The target is a PEGA domain-containing protein from Nitrospinaceae.

Target sequence: MQYIQVKYPERRQVLMDDVEVGFTRDREGKECVLEIPEGSHTIRLGGLHDFLPLAQDVDLSQTSRDNPQRLEFIPATDRIPAP

Starting antibody Fv, numbered sequentially along each chain: VH: QVQLPESGPRLVKPSETLSLTCSVSGESITSNPAFWTWIRQHPGKGLEWIGNIYLSEITHYSPSLKTRLTISIDTSKNQFYLRLNSATAADTAVYYCARLGIIRIDGEYYARGMDVWGQGTTVTVSS VL: DIVMTQSPLSLPVTPGEPASISCRSSQSVYYDDGISLLDWYLQKPGQSPQLLIYLASRRASGVPDRFSGSGSGTYFTLKISRVEAEDVGVYYCMQTLLPPITFGQGTKVEIK

Folding the sequences together gives this model.
């Protein structure tokens, strides 16, 4: 098993090869470390797509829970909350 | 109330660019977050999502159209646009613009569905 | 791409009777907290589509309460408790969990 940590300022669903593997953060706002299989995968976030990039490819080896591969998705900077 | 009239040429020759405008009235494109969306419907067929644009110019395109497709926005004119290069007869359809709304539930944001649609404009690609 | 499959594709009805349409996704459109990113639309003859249901079960503004949505994950149902003549048209499900946004192929509801 390999490990990733997806940096995003909000809690968003994380998908590996379009299958849910967890969330960017727990409900207390703490960043999650997610277990995924070794090798090449495509990582996406589910839900509202107000961020970039749409997806990121990773090729995972030699990661650990204390040293995961880190990914970052960037939210849109001009979001306006709905009423 | 929000309205989304589509406009542009109804007849396009093969190999030319299909260009449409969606004029947003009744709200400012900048006032609420939304995904401004193009959808088409071929004669006698179902709905096909073309793509959308978010205010910060984040775009998402249908993979089947991506190489020919540009969606853009002009906030000063309160309009967003569809350009589809190298038109063929297969692009003959009714084209709709729509607003994919956003709702907040318990501090989280979700897509609220396409809650406003234009009336649709028929574009025919023919010699 | 998430494929949305509707059943039936044609649904003849008698006014006053209930109707039910199903939508199945090729992979889960479930997000979290009981929320699935699944909408239902009606396109009446000669008109633009209109939103009926969002987030699987929430009625859009102005939609009569005879319309209800249910389901989660990969299987969803739209029910009309008592069909009226104005309910004829083509019904579509749609998912927004992952781009590309995709619709079902449509269910044509018509008076028999």
């Amino acid at each position: 098993m390999q490990y990733i940590q997806v940096k995003y300022p909000e809690r968003r669903q994380v998908l590996m090869d379009d299958v849910e593997v967890g969330f960017t953060r727990d409900r207390e706002g703490k960043e999650c470390v997610l277990e995924i299989p070794e090798g090449s995968h495509t990582i996406r976030l589910g839900g509202l797509h107000d961020f970039l990039p749409l997806a990121q490819d990773v090729d995972l080896s030699q990661t650990s829970r204390d040293n995961p591969q880190r990914l970052e998705f960037i939210p849109a900077t001009d979001r306006i909350p709905a009423p | 109330q929000v309205q989304l009239p589509e406009s542009g040429p109804r007849l396009v020759k093969p190999s030319e660019t299909l260009s449409l405008t969606c004029s947003v009235s009744g709200e400012s494109i900048t006032s609420n977050p939304a995904f401004w969306t193009w959808i088409r419907q071929h004669p006698g067929k179902g709905l096909e999502w073309i793509g959308n644009i978010y205010l910060s110019e984040i775009t998402h395109y249908s993979p089947s159209l991506k190489t020919r497709l540009t969606i853009s926005i002009d906030t000063s004119k309160n309009q967003f646009y569809l350009r589809l290069n190298s038109a063929t007869a297969a692009d003959t359809a009714v084209y709709y613009c729509a607003r994919l709304g956003i709702i907040r539930i318990d501090g989280e944001y979700y897509a609220r569905g396409m809650d406003v649609w234009g009336q649709g404009t028929t574009v025919t690609v023919s010699s | 791409d998430i494929v949305m499959t509707q059943s039936p594709l044609s649904l003849p009805v008698t006014p006053g009777e209930p109707a039910s349409i199903s939508c199945r996704s090729s992979q889960s459109v479930y997000y979290d907290d009981g929320i699935s990113l699944l909408d239902w639309y009606l396109q009446k003859p000669g008109q633009s589509p209109q939103l009926l249901i969002y987030l699987a079960s929430r009625r859009a503004s102005g939609v009569p309460d005879r319309f209800s949505g249910s389901g989660s994950g990969t299987y969803f149902t739209l029910k009309i408790s008592r069909v009226e003549a104005e309910d004829v048209g083509v019904y579509y499900c749609m998912q927004t969990l992952l781009p590309p946004i995709t619709f079902g192929q449509g269910t044509k509801v018509e008076i028999k």

Every structure and outcome here comes from computer modelling, and none from a laboratory measurement.

Which way does binding move with heavy-chain I102N and light-chain D32G?

Prediction: Sharply downward, with no reliable binding geometry. Heavy-chain Ile102 in CDR-H3 packs against target Leu48, while light-chain Asp32 in CDR-L1 forms salt bridges with target Arg11 and Arg27 and touches Phe23. Losing either the hydrophobic contact or the charge could be responsible. The starting design stays.

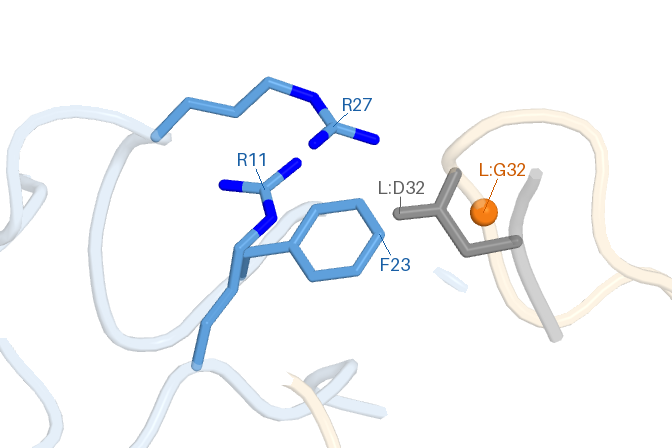
Light-chain D32G with target Arg11, Phe23 and Arg27, showing the old side chain in gray, the new in orange and the target's residues in blue. Each close-up shows one of several predicted models, with close polar atoms joined by dashes; the text counts only contacts that most of the models share.

Are heavy-chain F35Y and S56R together enhancing, neutral or detrimental for affinity?

Prediction: Strongly detrimental, and the model cannot place the antibody reliably. Heavy-chain Phe35 in CDR-H1 rests on target Leu48, His49 and Asp50, and Ser56 in CDR-H2 grazes target Ala76. An added hydroxyl or a bulky arginine might crowd these sites.

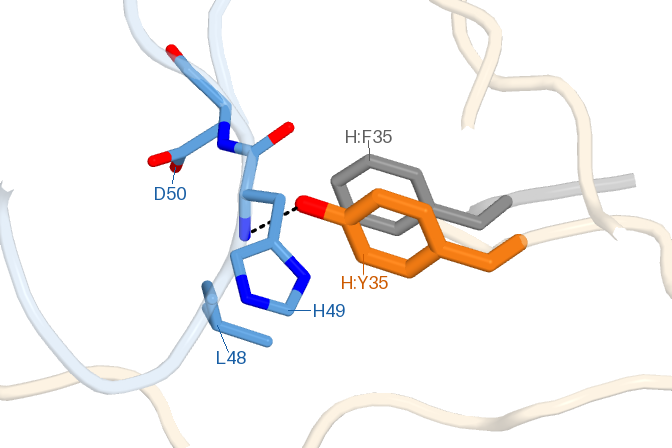
Heavy-chain F35Y with target Leu48, His49 and Asp50.

Does binding get worse or better with light-chain D32N and L98F?

Prediction: Much worse, most likely, with no dependable docking. Asparagine keeps the shape of light-chain Asp32 without its charge. Light-chain Leu98 in CDR-L3 nestles against target Leu15, Asp18 and Arg44, where a rigid ring may fit poorly.

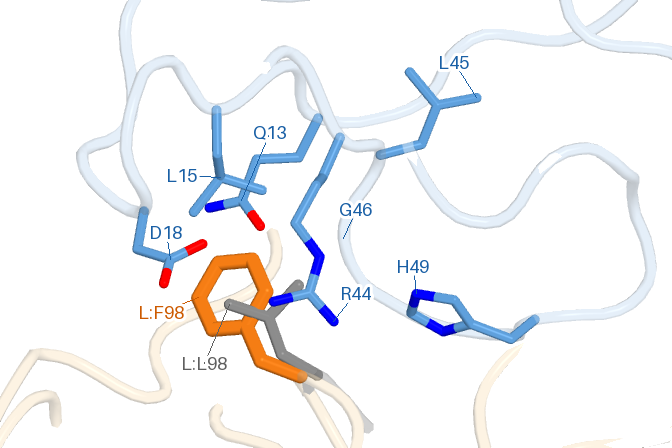
Light-chain L98F, overlaid on the earlier design's pose, with target Leu15, Asp18 and Arg44.

Does a variant with heavy-chain S56G and Y109V retain, exceed or fall short of the starting design's binding?

Prediction: It falls short. Heavy-chain Gly56 loses the faint touch on target Ala76. In CDR-H3, Val109 packs against target Leu48, where tyrosine only brushed Leu48, Pro81 and Ala82. These small shifts do not explain the decline.

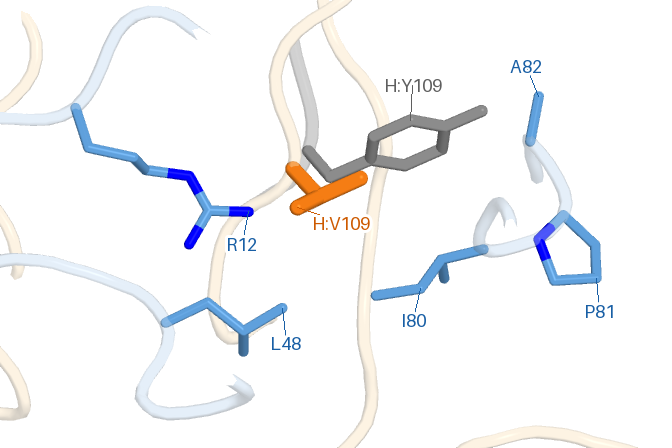
Heavy-chain Y109V with target Leu48, Pro81 and Ala82.

In which direction do heavy-chain I102W and light-chain Y31F shift binding?

Prediction: Steeply downward, leaving no trustworthy complex. Tryptophan may be too large for the spot heavy-chain Ile102 occupies beside target Leu48. Light-chain Tyr31 in CDR-L1 lies against target Gln13, Gly46 and Gly47, and phenylalanine removes its hydroxyl. Either change could matter.

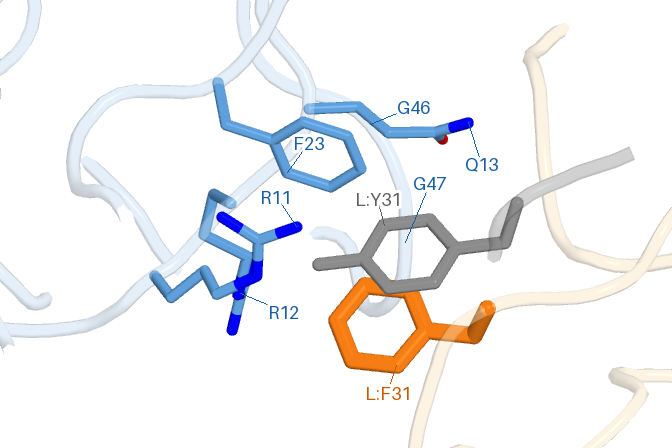
Light-chain Y31F with target Gln13, Gly46 and Gly47.

How would you classify heavy-chain Y54K with R104V: enhancing, neutral or detrimental?

Prediction: Strongly detrimental. Heavy-chain Tyr54 in CDR-H2 covers target Asp50, Ala76 and Arg79. Lysine reaches only the first two and forms no salt bridge, so it may be a poor substitute for the ring. Heavy-chain position 104 in CDR-H3 has no stable contact before or after.

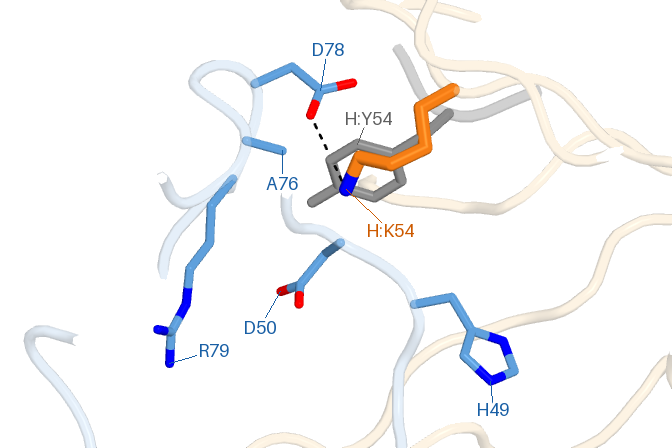
Heavy-chain Y54K with target Asp50, Ala76 and Arg79.

Is binding worse or better with heavy-chain Y109K and light-chain L97Q?

Prediction: Better, most likely. Heavy-chain Lys109 forms a salt bridge with target Asp50 and packs on Leu48, though it nears the like-charged Arg12. In CDR-L3, light-chain Leu97 contacted target Gly46 and Gly47, whereas glutamine hydrogen-bonds to Gln13 and, through its backbone, to His49. These polar pairings plausibly outweigh the repulsion, and both changes are carried forward.

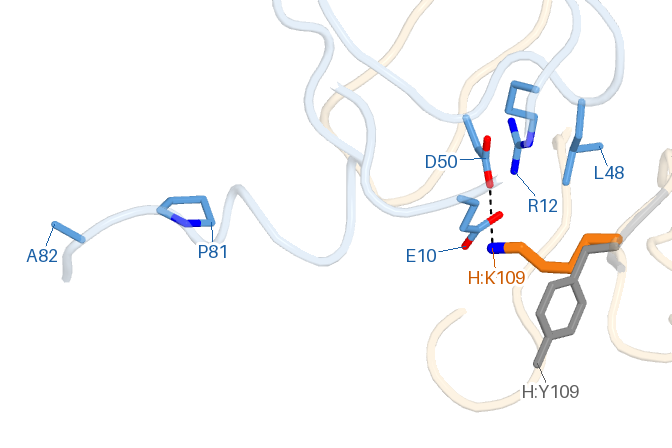
Heavy-chain Y109K with target Arg12, Leu48 and Asp50.

With heavy-chain K109Y and light-chain L37Y, is the binding of the best design so far retained, exceeded or reduced?

Prediction: Greatly reduced, and the docking becomes uncertain. Restoring heavy-chain Tyr109 removes the charge that paired with target Asp50. Light-chain Leu37 in CDR-L1 sits against target Gly47, where tyrosine may lack room.

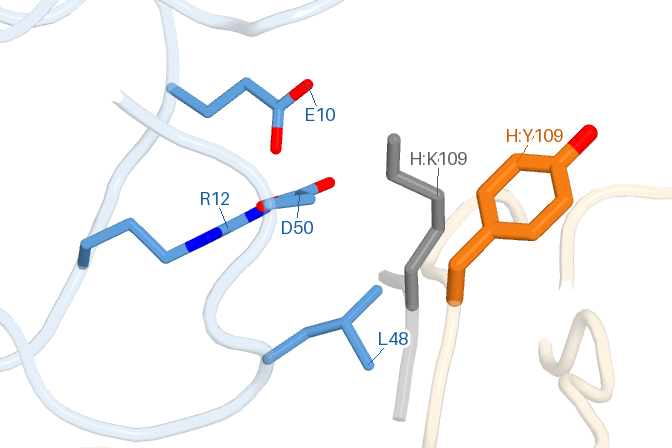
Heavy-chain K109Y, overlaid on the earlier design's pose, with target Arg12, Leu48 and Asp50.

Which way does binding move with heavy-chain H60L and light-chain P99E?

Prediction: Upward. Heavy-chain Leu60 in CDR-H2 keeps histidine's packing against target His49 and Leu54. In CDR-L3, light-chain Glu99 replaces proline's backbone hydrogen bond to target Arg44 with a salt bridge and adds a hydrogen bond to His49. Charge pairing is a plausible cause, though leucine may contribute. This becomes the best design so far.

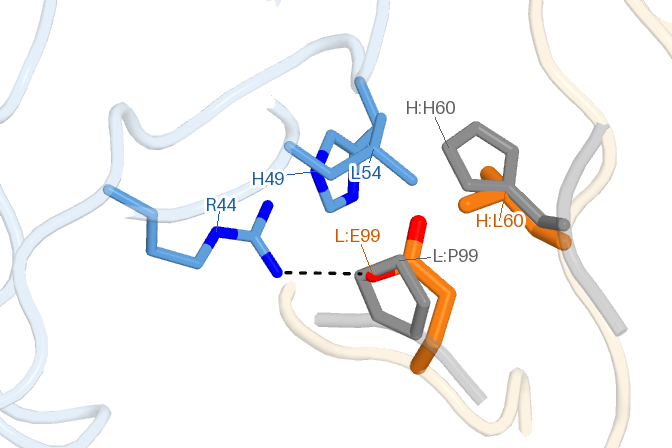
Light-chain P99E and heavy-chain H60L with target Arg44, His49 and Leu54.

Are heavy-chain F35Y and R112L enhancing, neutral or detrimental?

Prediction: Detrimental. Heavy-chain Tyr35 hydrogen-bonds to the backbone of target Leu48 and His49 but stops packing on Asp50. In CDR-H3, Leu112 reaches target Leu48, which arginine did not, while heavy-chain Ile102 loses it. The new contacts may simply displace useful ones.

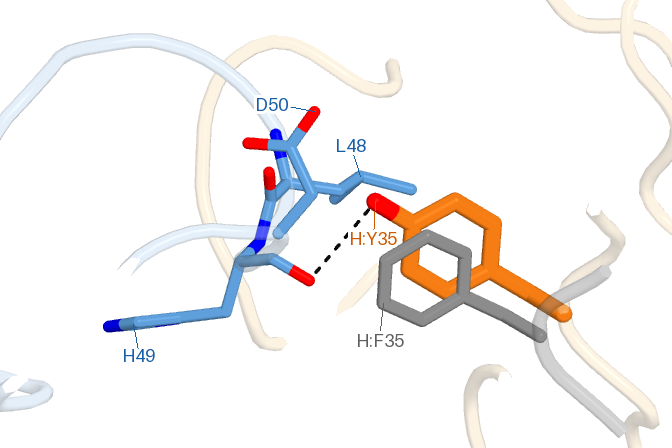
Heavy-chain F35Y with target Leu48, His49 and Asp50.

Do heavy-chain F35L and light-chain D32Y make binding worse or better?

Prediction: Far worse, most likely. Heavy-chain Leu35 only skims target Leu48, giving up the ring's broad contact. Light-chain Tyr32 still meets target Phe23 but loses the salt bridges to Arg11 and Arg27. Both losses probably count.

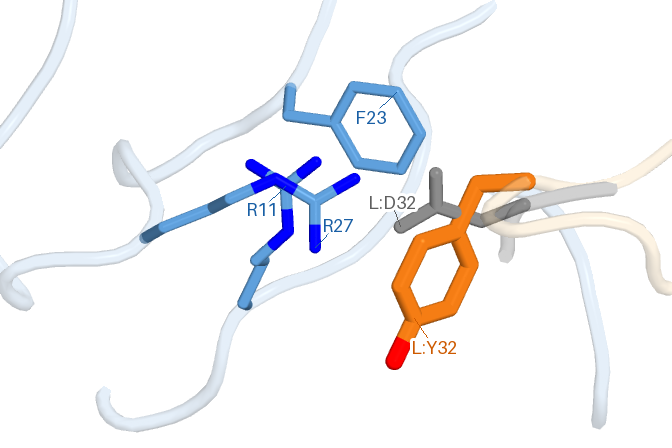
Light-chain D32Y with target Arg11, Phe23 and Arg27.

Does a variant with heavy-chain K109Y and light-chain Y30N match, exceed or fall short of the best design so far?

Prediction: It falls short. Heavy-chain Tyr109 gives up the salt bridge to target Asp50 and merely brushes Glu10 and Leu48. In CDR-L1, light-chain Asn30 makes a backbone hydrogen bond to target Gln13, which tyrosine grazed. A second decline on removing the lysine suggests its charge is useful.

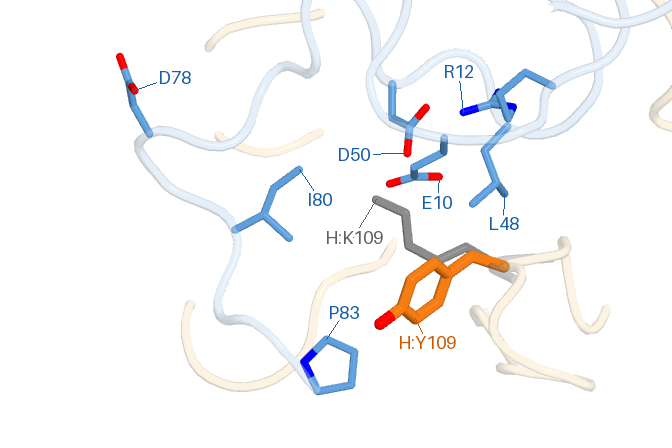
Heavy-chain K109Y with target Glu10, Leu48 and Asp50.

In which direction do heavy-chain A111F and light-chain L98N shift binding?

Prediction: Downward. In CDR-H3, heavy-chain Phe111 packs on target Gly47 and Leu48, where alanine hardly reached Leu48. Light-chain Asn98 trades packing on target Asp18 for a hydrogen bond to Arg44, and light-chain Gln27 loses its bond to the Asp18 backbone. That looser hold may offset the gains.

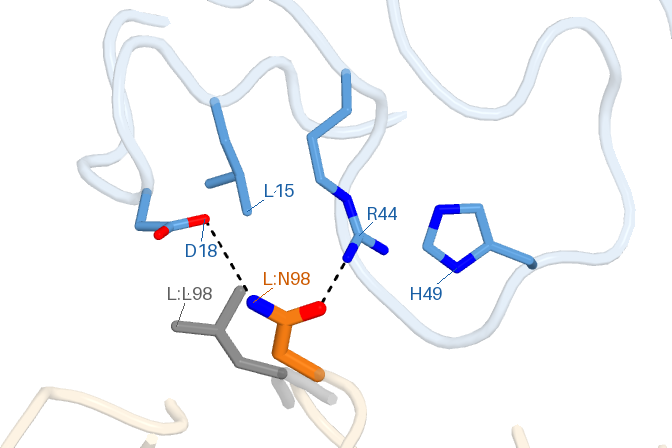
Light-chain L98N with target Leu15, Asp18 and Arg44.

Is the effect of heavy-chain L55Y with Y110W enhancing, neutral or detrimental?

Prediction: Severely detrimental, with no convincing bound arrangement. Heavy-chain Leu55 in CDR-H2 lies along target Ala76, Thr77 and Asp78, and Tyr110 in CDR-H3 skims target Leu48. Both replacements add bulk, which may be hard to accommodate.

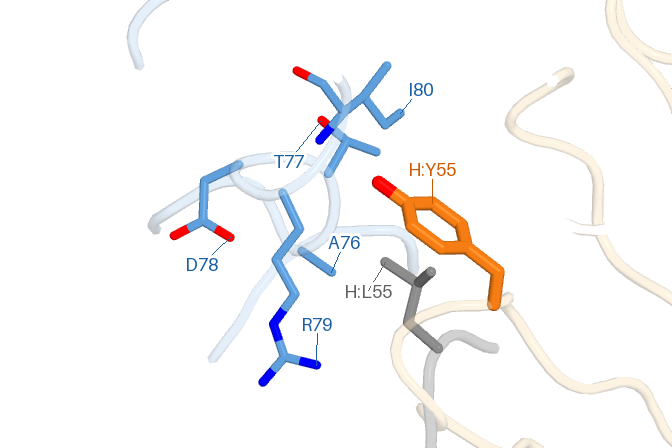
Heavy-chain L55Y with target Ala76, Thr77 and Asp78.

Does binding get worse or better with heavy-chain Y54F and L60S?

Prediction: Much worse, most likely. Heavy-chain Phe54 keeps target Asp50 but loses Ala76. Ser60 hydrogen-bonds to target His49, surrendering leucine's packing on His49 and Leu54. One hydrogen bond seemingly cannot repay the lost CDR-H2 coverage.

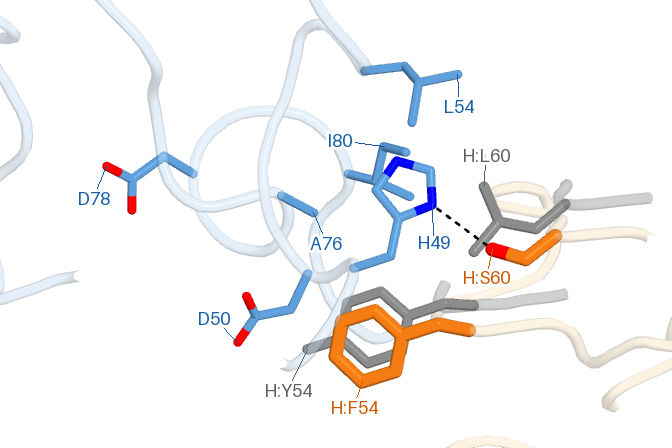
Heavy-chain Y54F and L60S with target His49, Asp50, Leu54 and Ala76.

Do heavy-chain Y110H and light-chain L98N retain, exceed or fall short of the binding of the best design so far?

Prediction: They fall short. Heavy-chain His110, like tyrosine, only grazes target Leu48. Light-chain Asn98 again swaps target Asp18 for Arg44, while light-chain Gln27 loses its hydrogen bond and Glu99 its salt bridge. Asparagine may compete with Glu99 for that arginine.

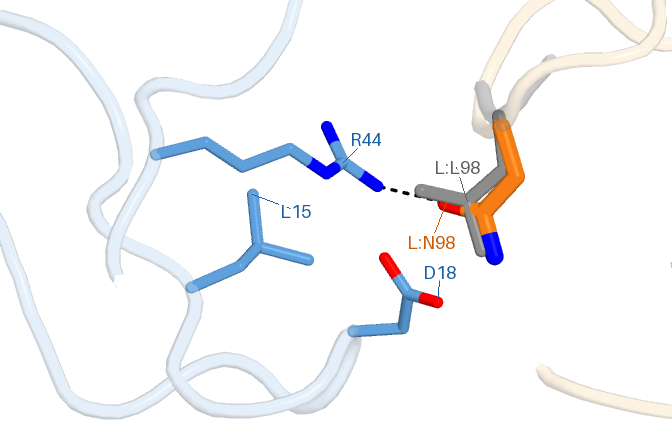
Light-chain L98N with target Leu15, Asp18 and Arg44.

Which way does binding move with heavy-chain A111L and light-chain D33E?

Prediction: Upward. Heavy-chain Leu111 turns a faint touch on target Leu48 into real packing, and heavy-chain Arg104 gains a salt bridge with target Glu10. In CDR-L1, light-chain Glu33 only brushes target Arg27, losing aspartate's salt bridge. The gain therefore probably lies in CDR-H3, though neither change is tested alone. Both are carried forward.

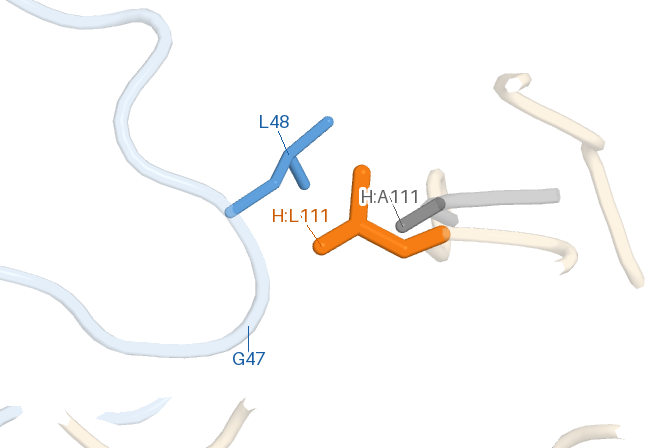
Heavy-chain A111L with target Gly47 and Leu48.

Are heavy-chain L111H and light-chain D32Q enhancing, neutral or detrimental?

Prediction: Strongly detrimental. Heavy-chain His111 still packs on target Leu48, though it is more polar. Light-chain Gln32 keeps target Phe23 but replaces the salt bridges to Arg11 and Arg27 with a hydrogen bond to Arg11. The missing charge is the likelier cause, even though light-chain Glu33 now pairs with target Arg27.

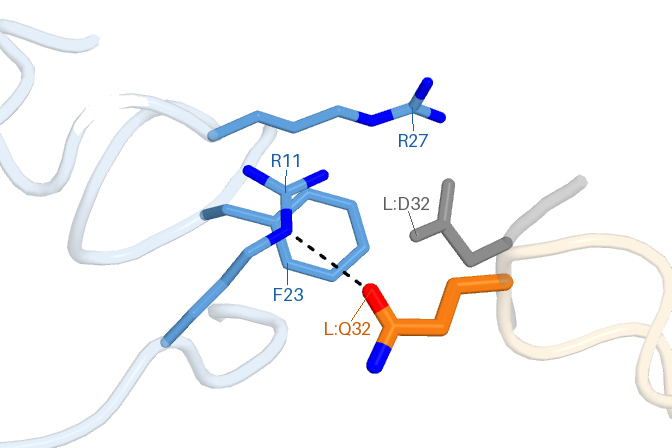
Light-chain D32Q with target Arg11, Phe23 and Arg27.

The best design overall carries heavy-chain H60L, Y109K and A111L with light-chain D33E, L97Q and P99E. It has a confidently modelled interface and is predicted to bind far better than the start.

Final sequence: VH: QVQLPESGPRLVKPSETLSLTCSVSGESITSNPAFWTWIRQHPGKGLEWIGNIYLSEITLYSPSLKTRLTISIDTSKNQFYLRLNSATAADTAVYYCARLGIIRIDGEKYLRGMDVWGQGTTVTVSS VL: DIVMTQSPLSLPVTPGEPASISCRSSQSVYYDEGISLLDWYLQKPGQSPQLLIYLASRRASGVPDRFSGSGSGTYFTLKISRVEAEDVGVYYCMQTQLEPITFGQGTKVEIK

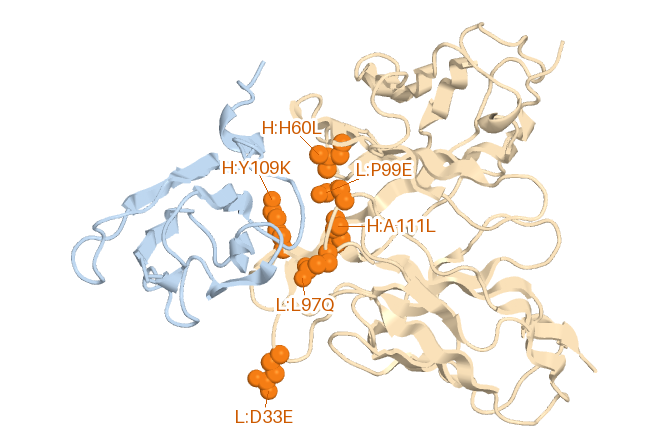
The final complex, with the target in pale blue, the binder in pale orange and side chains that differ from the start as orange spheres.

For this target, the predictions favor matched charges around a packed center, although every change was tried with a partner, so individual roles are inferred. The favored charges are light-chain Asp32 against target Arg11 and Arg27, light-chain Glu99 against target Arg44, and heavy-chain Lys109 against target Asp50.

Over target Leu48, His49 and Asp50, they favor the ring of heavy-chain Phe35, flanked by aliphatic Ile102, Leu111 and Leu60. Heavy-chain Tyr54 and Leu55 cover the region around target Ala76, while light-chain Tyr31 lies against target Gln13 and Gly47, and light-chain Leu98 against target Asp18.

The predictions argue against neutralizing light-chain Asp32 or heavy-chain Lys109, swapping snug aliphatic side chains for large rings, and trading established packing for a new hydrogen bond.